Fitting a nanobody to a DnaJ domain-containing protein

An exposed stretch of β-strand asks several things of a binder at once. Its backbone offers hydrogen bonds to a partner that lies in the right register, while its side chains can set very different chemistries next to each other. At this site, greasy valines and prolines sat among arginines, each of which has a hydrocarbon stem and a positively charged tip. A binder had to cover the nonpolar surface while leaving those charges in contact with water or with a suitable partner.

The target came from a bacterial fusion of alkaline phosphatase and a chaperone DnaJ domain-containing protein, and the sequence used may represent only one domain of it. The binder was a nanobody of 123 residues. All structures and mutation effects described here were inferred by computation, and none was measured.

Target sequence: MLPLLFTPVTKGSGGSGGSGGSGRDLRAELPLTLEEAFHGGERVVEVAGRRVSVRIPPGVREGSVIRVPGMGGQGNPPGDLLLVVRLLPH

Starting nanobody: QVQLQESGGGLVQAGSSLRLACAATGSTSGINDMGWYRQAPGKQRGMVAIISNGGRTKYADSVKGRFTISRDNAKNTVYLQMNSLKPEDTATYYCHAEQYEEEEGEPWISNYWGQGTQVTVSS

Here is the predicted structure of the unmutated complex.
Amino acid sequence: MLPLLFTPVTKGSGGSGGSGGSGRDLRAELPLTLEEAFHGGERVVEVAGRRVSVRIPPGVREGSVIRVPGMGGQGNPPGDLLLVVRLLPH
Amino acid sequence: QVQLQESGGGLVQAGSSLRLACAATGSTSGINDMGWYRQAPGKQRGMVAIISNGGRTKYADSVKGRFTISRDNAKNTVYLQMNSLKPEDTATYYCHAEQYEEEEGEPWISNYWGQGTQVTVSS
């Protein structure tokens, strides 16, 4: 399990939550070694106390965005989880 | 958005067969790999079988020779034929689809998951 720091993607104050507004997208960097990026695989990441399963396809590149729809911020509809690949030096 | 709906799960005796199906609906352009994953209670979700839009397949070692994944691209549907079922195959089976998109010049890879279908194999 990989605990990541997430930031909301939508801008603006967002102060009125009373009428069933849409959930915000959550964005985090996903650090991968070159070997991990080459092989791909499955990861479990933690989002707001939830476990989210993510497949990483083989051959992802620096800056690739892996999106898991509906796994971002709560709302109607919920926001998306956005993981931005950051390749680690070896 | 893509929606995935699994079907075909159930309770069967060891040695039996089941066929799972998963239909993808919605904005399905750009779907590449589709597959089946499974999760038993207390375990992490694990790959069972993956099939590309070109028909290339990959299987977990524990199911090779017993399970066959296939795909009908015209229906955006993936199937899992499960033969010679064992109690250790008992799990919730999840459909997965990978969709490639481009947004603002950036490559995006969307992970879609179904809600799961239960397969229970009794001894």

Residues are numbered sequentially along each chain, without an antibody numbering scheme. In the starting model, the nanobody's third complementarity-determining loop, CDR3, lay along a target strand, with its P107, I109 and N111 making backbone hydrogen bonds to the target's V65 and R67. The binder's D33 and E98 formed salt bridges with target R55, and its E101 formed one with target R67. From the framework, Y37 met target E42, while R45 and W113 met target S53. Each variant was made from the best design so far and compared with it, and mutations always refer to the nanobody.

The first variant, W108→I in CDR3, was predicted to stabilize the complex. The tryptophan had spread across the target's V65, R67 and L82, whereas the isoleucine reached only V65 and R67. Hydrogen bonds from binder P107 to V65 and from binder S110 to R67 also disappeared, so the contacts alone did not explain the gain. One possibility is that isoleucine, which branches at its β-carbon and favors an extended backbone, suited this strand-like segment. I108 was carried forward.

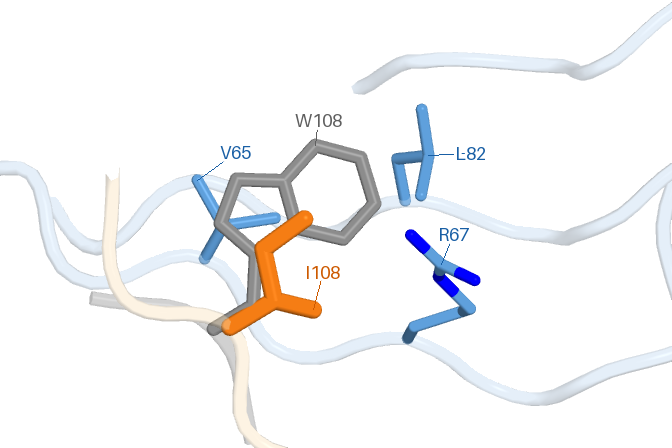
W108→I beside V65, R67 and L82, with the old side chain in gray, the new one in orange and target residues in blue. Only one of the repeated predictions is pictured each time, with dashes for its possible hydrogen bonds; only those that persist from model to model count as bonds in the text.

With I108→E, the modelled interface deteriorated sharply. The glutamate still touched target V65 and exchanged nonpolar contact with R67 for a salt bridge. An acid beside an arginine looks attractive, but a charge must shed water to sit against a valine, and the ion pair may not have repaid that cost. Isoleucine stayed.

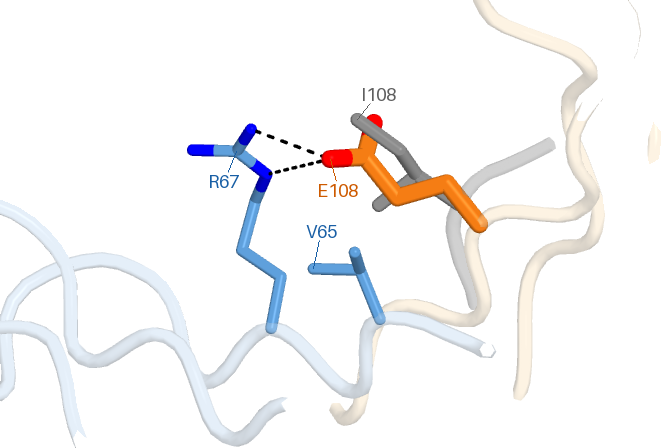
I108→E with target residues V65 and R67.

Further along CDR3, N111→E ranked far worse. The asparagine had rested against the target's R55 and V68, using its side chain to hydrogen-bond to the backbone of R55 and its own backbone to pair with R67. With glutamate, the nanobody could not be placed on the target with confidence. A longer, charged side chain that cannot donate a hydrogen bond was probably a poor substitute so close to the target's backbone.

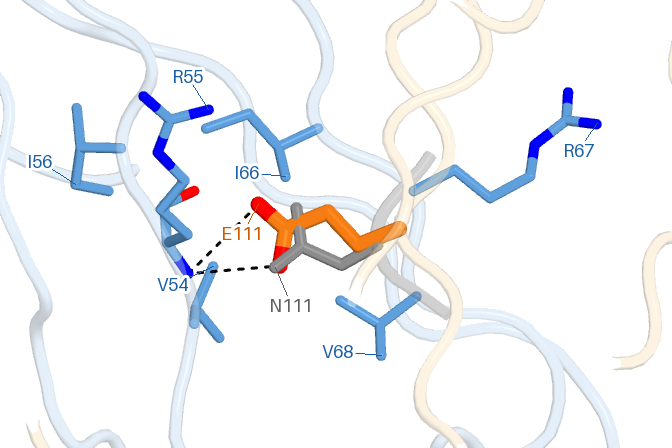
N111→E among target residues V54, R55, I56, I66, R67 and V68.

N111→G was also predicted to destabilize the complex severely, and it too left the binding arrangement uncertain. Glycine adds neither bulk nor charge, so crowding could not account for both results. The asparagine seemed to contribute something of its own, plausibly its bond to the backbone of target R55, and it was retained.

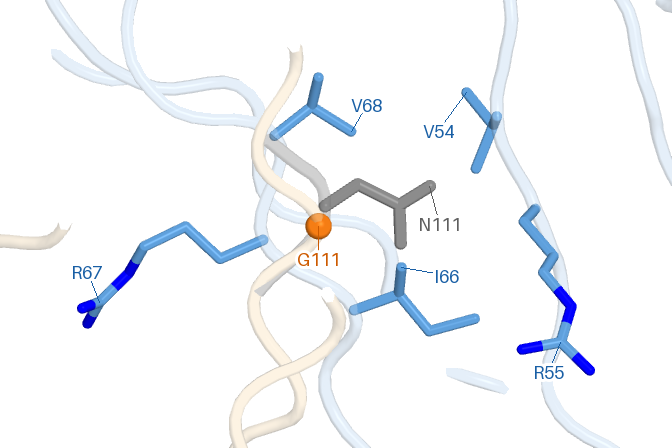
N111→G with the target's V54, R55, I66, R67 and V68.

Next door, Y112→D ranked worse. The tyrosine had lain against target P69, a common pairing of an aromatic face with a proline ring, and the short aspartate hardly reached it. Binder S110 regained its hydrogen bond to R67 and binder N111 picked up contact with V54, but these apparently did not make up for uncovering the proline. The mutation was dropped.

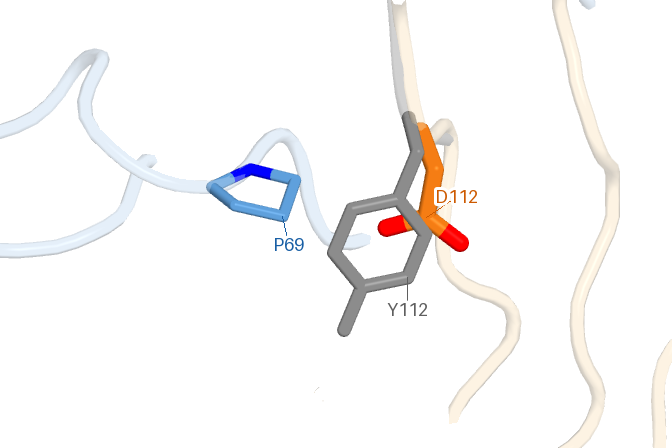
Y112→D next to target P69.

In CDR2, I50→Y left the ranking essentially unchanged. Isoleucine had only grazed target R55, and tyrosine did no more. An aromatic ring can stack against an arginine, but this one made no such contact, and I50 remained.

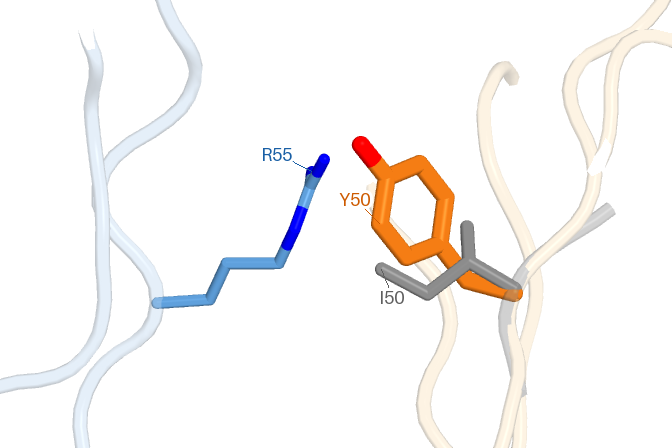
I50→Y near target R55.

The combination of T28→I, E98→D and I108→V improved the modelled interface greatly. Position 28, in CDR1, had no consistent contact with the target before or after. In CDR3, the shorter acid at 98 kept the salt bridge to target R55 while giving up contact with P57, and valine at 108 touched V65 and R67 as isoleucine had. Binder Y37 also gained a hydrogen bond to R55. Shorter side chains may have let the surfaces settle together more comfortably, but no single mutation could be credited. All three entered the best design so far.

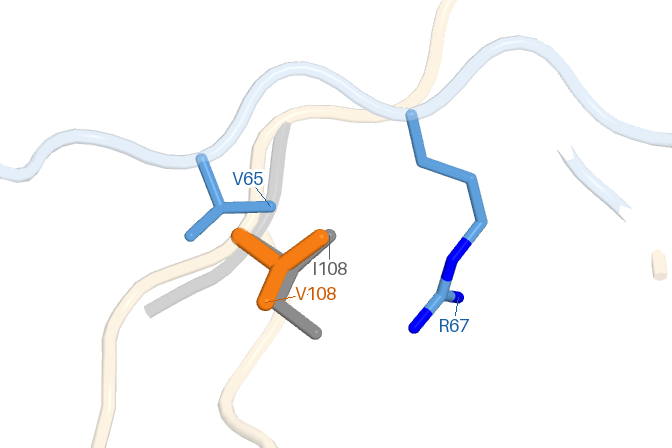
I108→V against target V65 and R67.

A variant carrying H96→T, V108→I and I109→F, all in CDR3, was predicted to destabilize the complex. Threonine lost most of the histidine's contact with target R55, while isoleucine at 108 touched the same residues as valine. Phenylalanine at 109 preserved the backbone pairing and reached beyond P57 to the target's V60 and S64. Elsewhere, binder Y37 and D98 came to rest against R55, but Y37 lost its hydrogen bond to it and binder N111 lost contact with V68. The wider reach at 109 came with no net benefit, and the set was discarded.

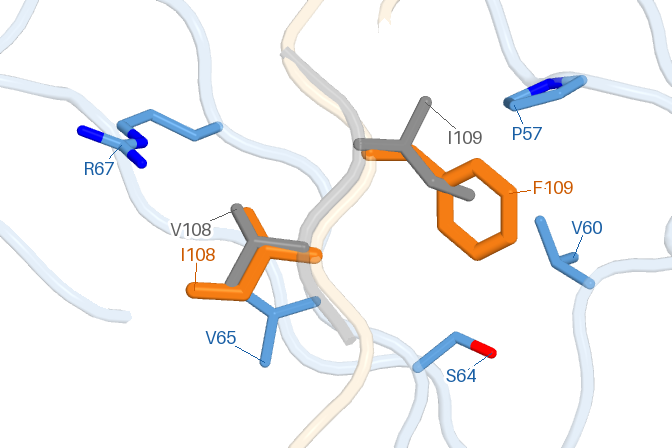
I109→F and V108→I with target residues P57, V60, S64, V65 and R67.

Together, D98→M, P107→W and N111→W ranked far worse, and no reliable model of the complex emerged. Methionine removed the acid paired with target R55, one tryptophan replaced a proline that had only brushed V65, and the other replaced the asparagine lying against V54, R55 and V68. The earlier results at 111 made that position a likely cause, although this variant could not separate the three. None was kept.

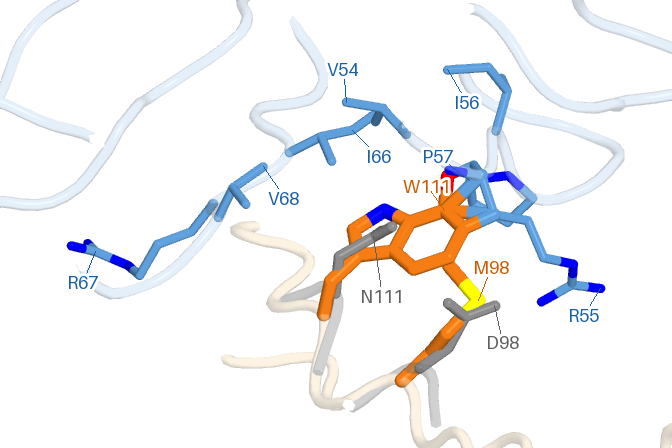
N111→W and D98→M among the target's V54, R55, I56, P57, I66, R67 and V68.

Y100→L, in CDR3, made no appreciable difference to the predicted stability. The tyrosine had been at the very edge of target P57, and leucine made no lasting contact at all. There seemed to be little to lose at this position in this design, and tyrosine stayed.

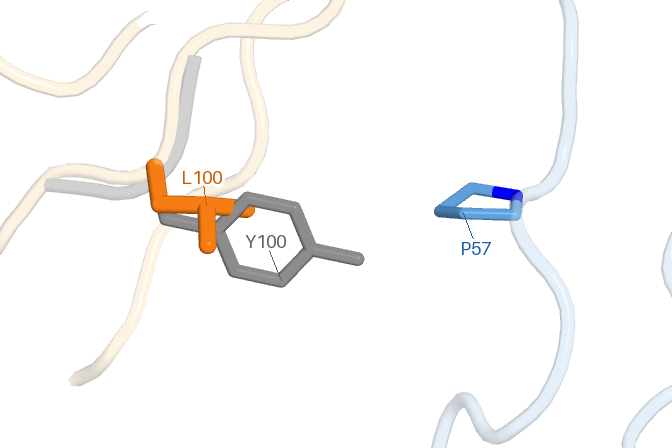
Y100→L near target P57.

The modelled interface deteriorated badly when G54→S, V108→E and N111→L were combined. The binder's position 54, in CDR2, stayed clear of the target, and E108 again formed a salt bridge with target R67 beside V65. Leucine at 111 kept the backbone pairing with R67 and touched R55 and I66, but it lost V54 and V68 and could not hydrogen-bond to the backbone of R55. Binder P107 regained its bond to V65, while binder D33, Y37 and R45 lost some contact with the target. Leucine is close to asparagine in size, so the result was consistent with a need for the amide, though E108 could also have explained it. The variant was set aside.

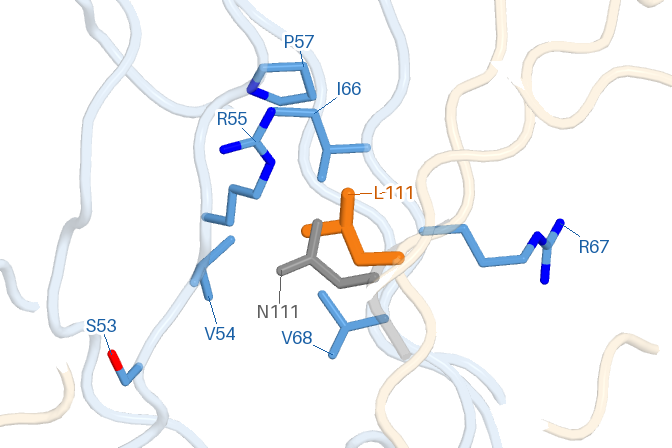
N111→L with target residues S53, V54, R55, P57, I66, R67 and V68.

Another CDR3 variant, with E103→D, V108→E and S110→D, ranked far worse. E108 and D110 each formed a salt bridge with target R67, which S110 had scarcely touched. Meanwhile, the shortened residue 103 lost its bridge to that arginine, as did binder E101. The new acids thus took the place of existing partners, probably at an added cost in desolvation and mutual repulsion. The best design so far was unchanged.

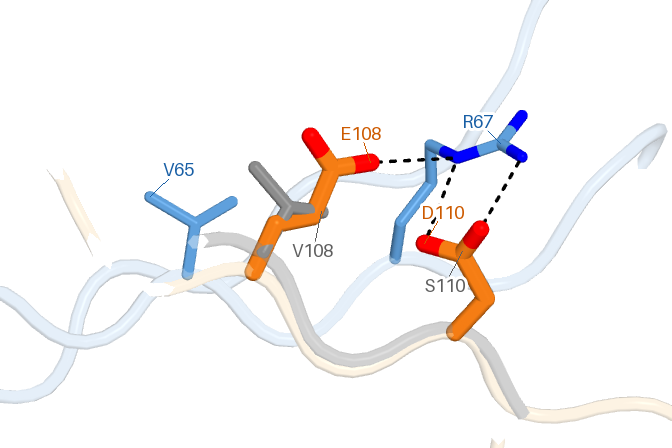
V108→E and S110→D beside the target's V65 and R67.

D33→Q, Y100→W and I109→F together were predicted to destabilize the complex. In CDR1, glutamine gave up the aspartate's salt bridge and close contact with target R55, and binder Y37 lost its hydrogen bond to the same residue. W100 made fuller contact with P57, and F109 touched R55 as well as P57 while keeping its backbone bonds. Added aromatic surface may have failed to offset the lost polar interactions, or phenylalanine may itself have fitted poorly. These mutations were not carried forward.

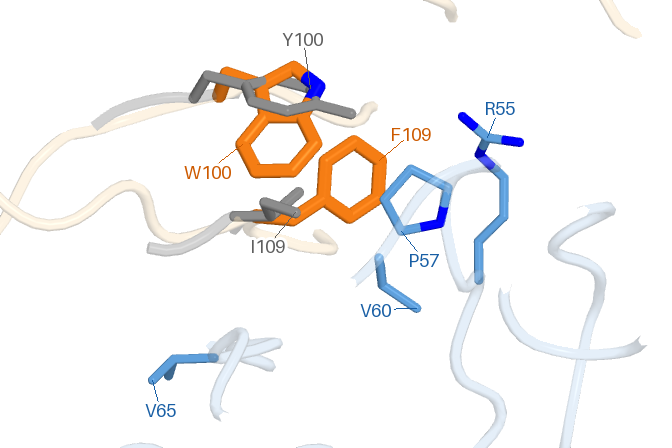
I109→F and Y100→W with target residues R55, P57, V60 and V65.

On its own, N111→W ranked far worse and again left the complex without a dependable model. This mutation was therefore enough to produce the kind of loss seen when it accompanied D98→M and P107→W. The large indole probably could not reproduce the fit and hydrogen bonding of asparagine between the target's R55 and V68, so N111 stayed.

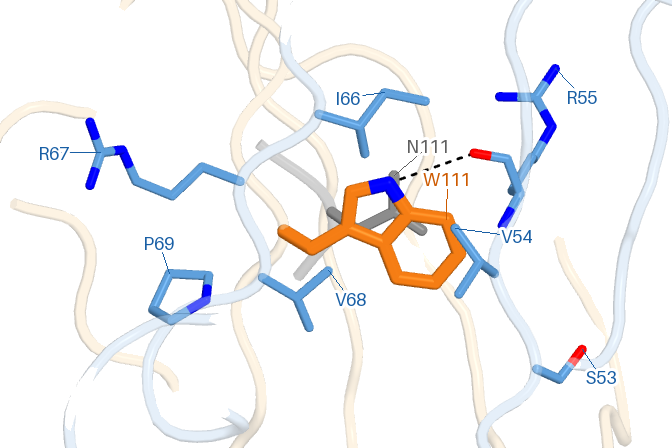
N111→W among the target's S53, V54, R55, I66, R67, V68 and P69.

Combining D98→F, I109→L and N111→G was predicted to destabilize the complex heavily. The mutations removed an acid facing target R55, reshaped the side chain beside P57 and took away the asparagine's amide, and the nanobody's position could no longer be predicted with confidence. Since glycine at 111 had done as much alone, the variant revealed little about the other two mutations. It was discarded.

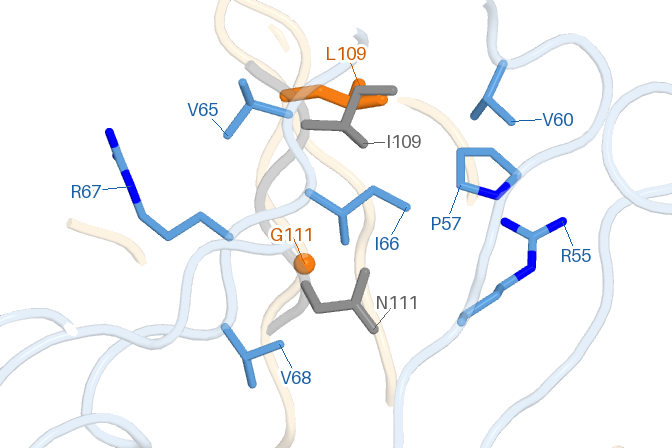
I109→L and N111→G, laid onto the earlier design's pose, with target residues R55, P57, V60, V65, I66, R67 and V68.

With D98→I, E101→D and S110→W in CDR3, the modelled interface improved. Isoleucine gave up the salt bridge to target R55 and only skimmed R55 and P57, while the shorter acid at 101 lost its bridge to R67. Tryptophan at 110, however, lay against both R67 and P69, where serine had made almost no contact. Binder Y100 gained contact with P57, whereas D33 lost some contact with R55, Y37 lost its hydrogen bond to R55, and V108 no longer touched V65. An indole suits both arginine and proline, which made W110 a plausible source of the gain, although it was never tested alone. This variant became the best design so far.

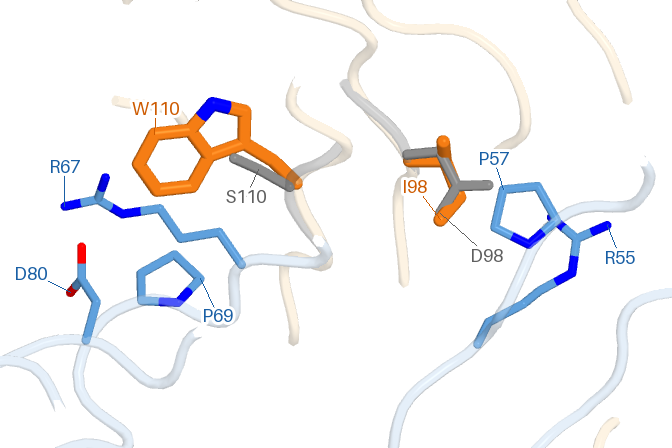
S110→W and D98→I with the target's R55, P57, R67, P69 and D80.

The set H96→D, V108→T and W110→E ranked far worse. D96 formed a salt bridge with target R55 and E110 formed one with R67, but the bridges from binder D33 and E103 to those arginines disappeared. Position 110 no longer covered P69, T108 touched V65 instead of R67, and binder Y37 lost its hydrogen bond to target E42, although binder I98 drew closer to R55 and P57. Once more, new ion pairs seemed only to replace old ones, this time at the expense of ring contacts. The set was dropped.

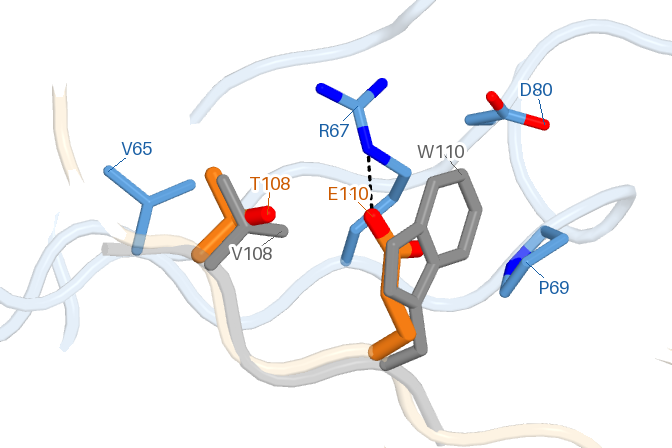
W110→E and V108→T beside target residues V65, R67, P69 and D80.

Taken alone, V108→T ranked about level with the best design so far. Threonine has nearly the shape of valine and rested against target R67 in the same way, though binder E103 lost its salt bridge there. Position 108 evidently tolerated a small, neutral polar group in this design, which pointed toward the mutations at 96 and 110 as the cause of the preceding loss. Valine was retained.

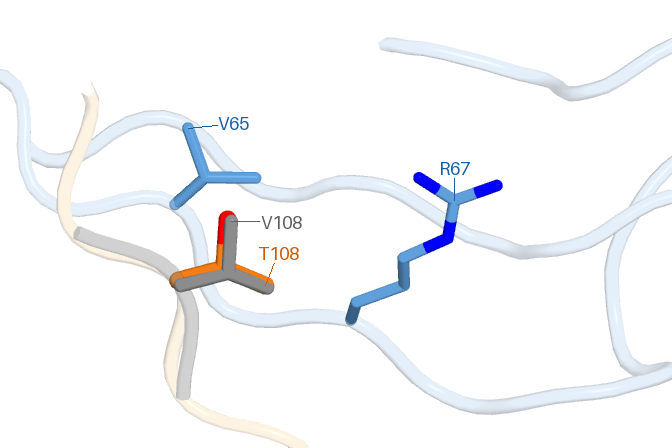
V108→T with the target's V65 and R67.

The modelled interface deteriorated with I109→T. Threonine kept both the contact with target P57 and the backbone hydrogen bonds to V65 and R67, so the pattern of contacts gave no explanation. A smaller, more polar side chain probably covered the nonpolar surface around the proline less well. Isoleucine stayed.

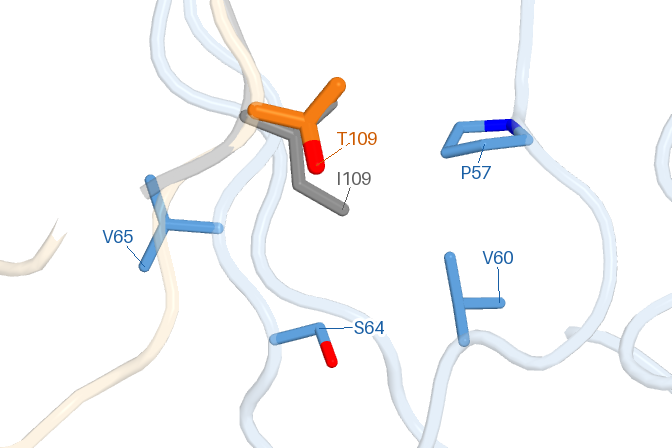
I109→T among target residues P57, V60, S64 and V65.

The best design overall was the one reached by adding D98→I, E101→D and S110→W. It differed from the starting nanobody by T28→I, E98→I, E101→D, W108→V and S110→W, ranked far better than the start, and had a confidently predicted interface. Whether it binds in reality remains unknown.

Final nanobody: QVQLQESGGGLVQAGSSLRLACAATGSISGINDMGWYRQAPGKQRGMVAIISNGGRTKYADSVKGRFTISRDNAKNTVYLQMNSLKPEDTATYYCHAIQYDEEEGEPVIWNYWGQGTQVTVSS

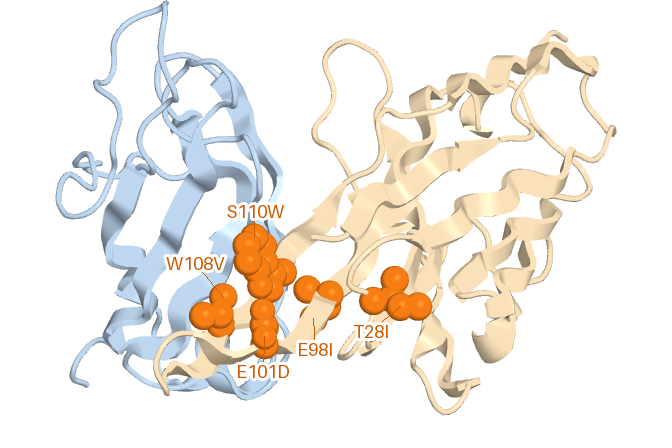
The whole final complex, with the target in pale blue, the nanobody in pale orange and the side chains that differ from the start as orange spheres.

For this target, the predictions favored a CDR3 that paired its backbone with the target's V65 and R67 through binder positions 109 and 111. Asparagine at 111, with its side-chain bond to the backbone of target R55, was the clearest requirement, as every variant that replaced it ranked far worse. Position 109 did best with isoleucine against P57, and position 108 with a compact, uncharged, β-branched side chain. Aromatic residues were favored around the target's R67 and P69, namely tyrosine at 112 and, on less direct evidence, tryptophan at 110. Around this core, the binder's D33 and H96 met R55, E103 met R67, and the framework's Y37, R45 and W113 met E42 and S53, although none of these was tested singly. The substitutions tried alone at 50 and 100 mattered little.

The predictions argued against replacing N111, shrinking I109 to a polar residue or putting an acid at 108 or 112, and the combinations with an acid at 96 or 110 also fared poorly. Although arginines were prominent at this site, the models favored a few acidic partners for them, with well-fitted neutral side chains along the paired strand, over crowding them with further negative charge.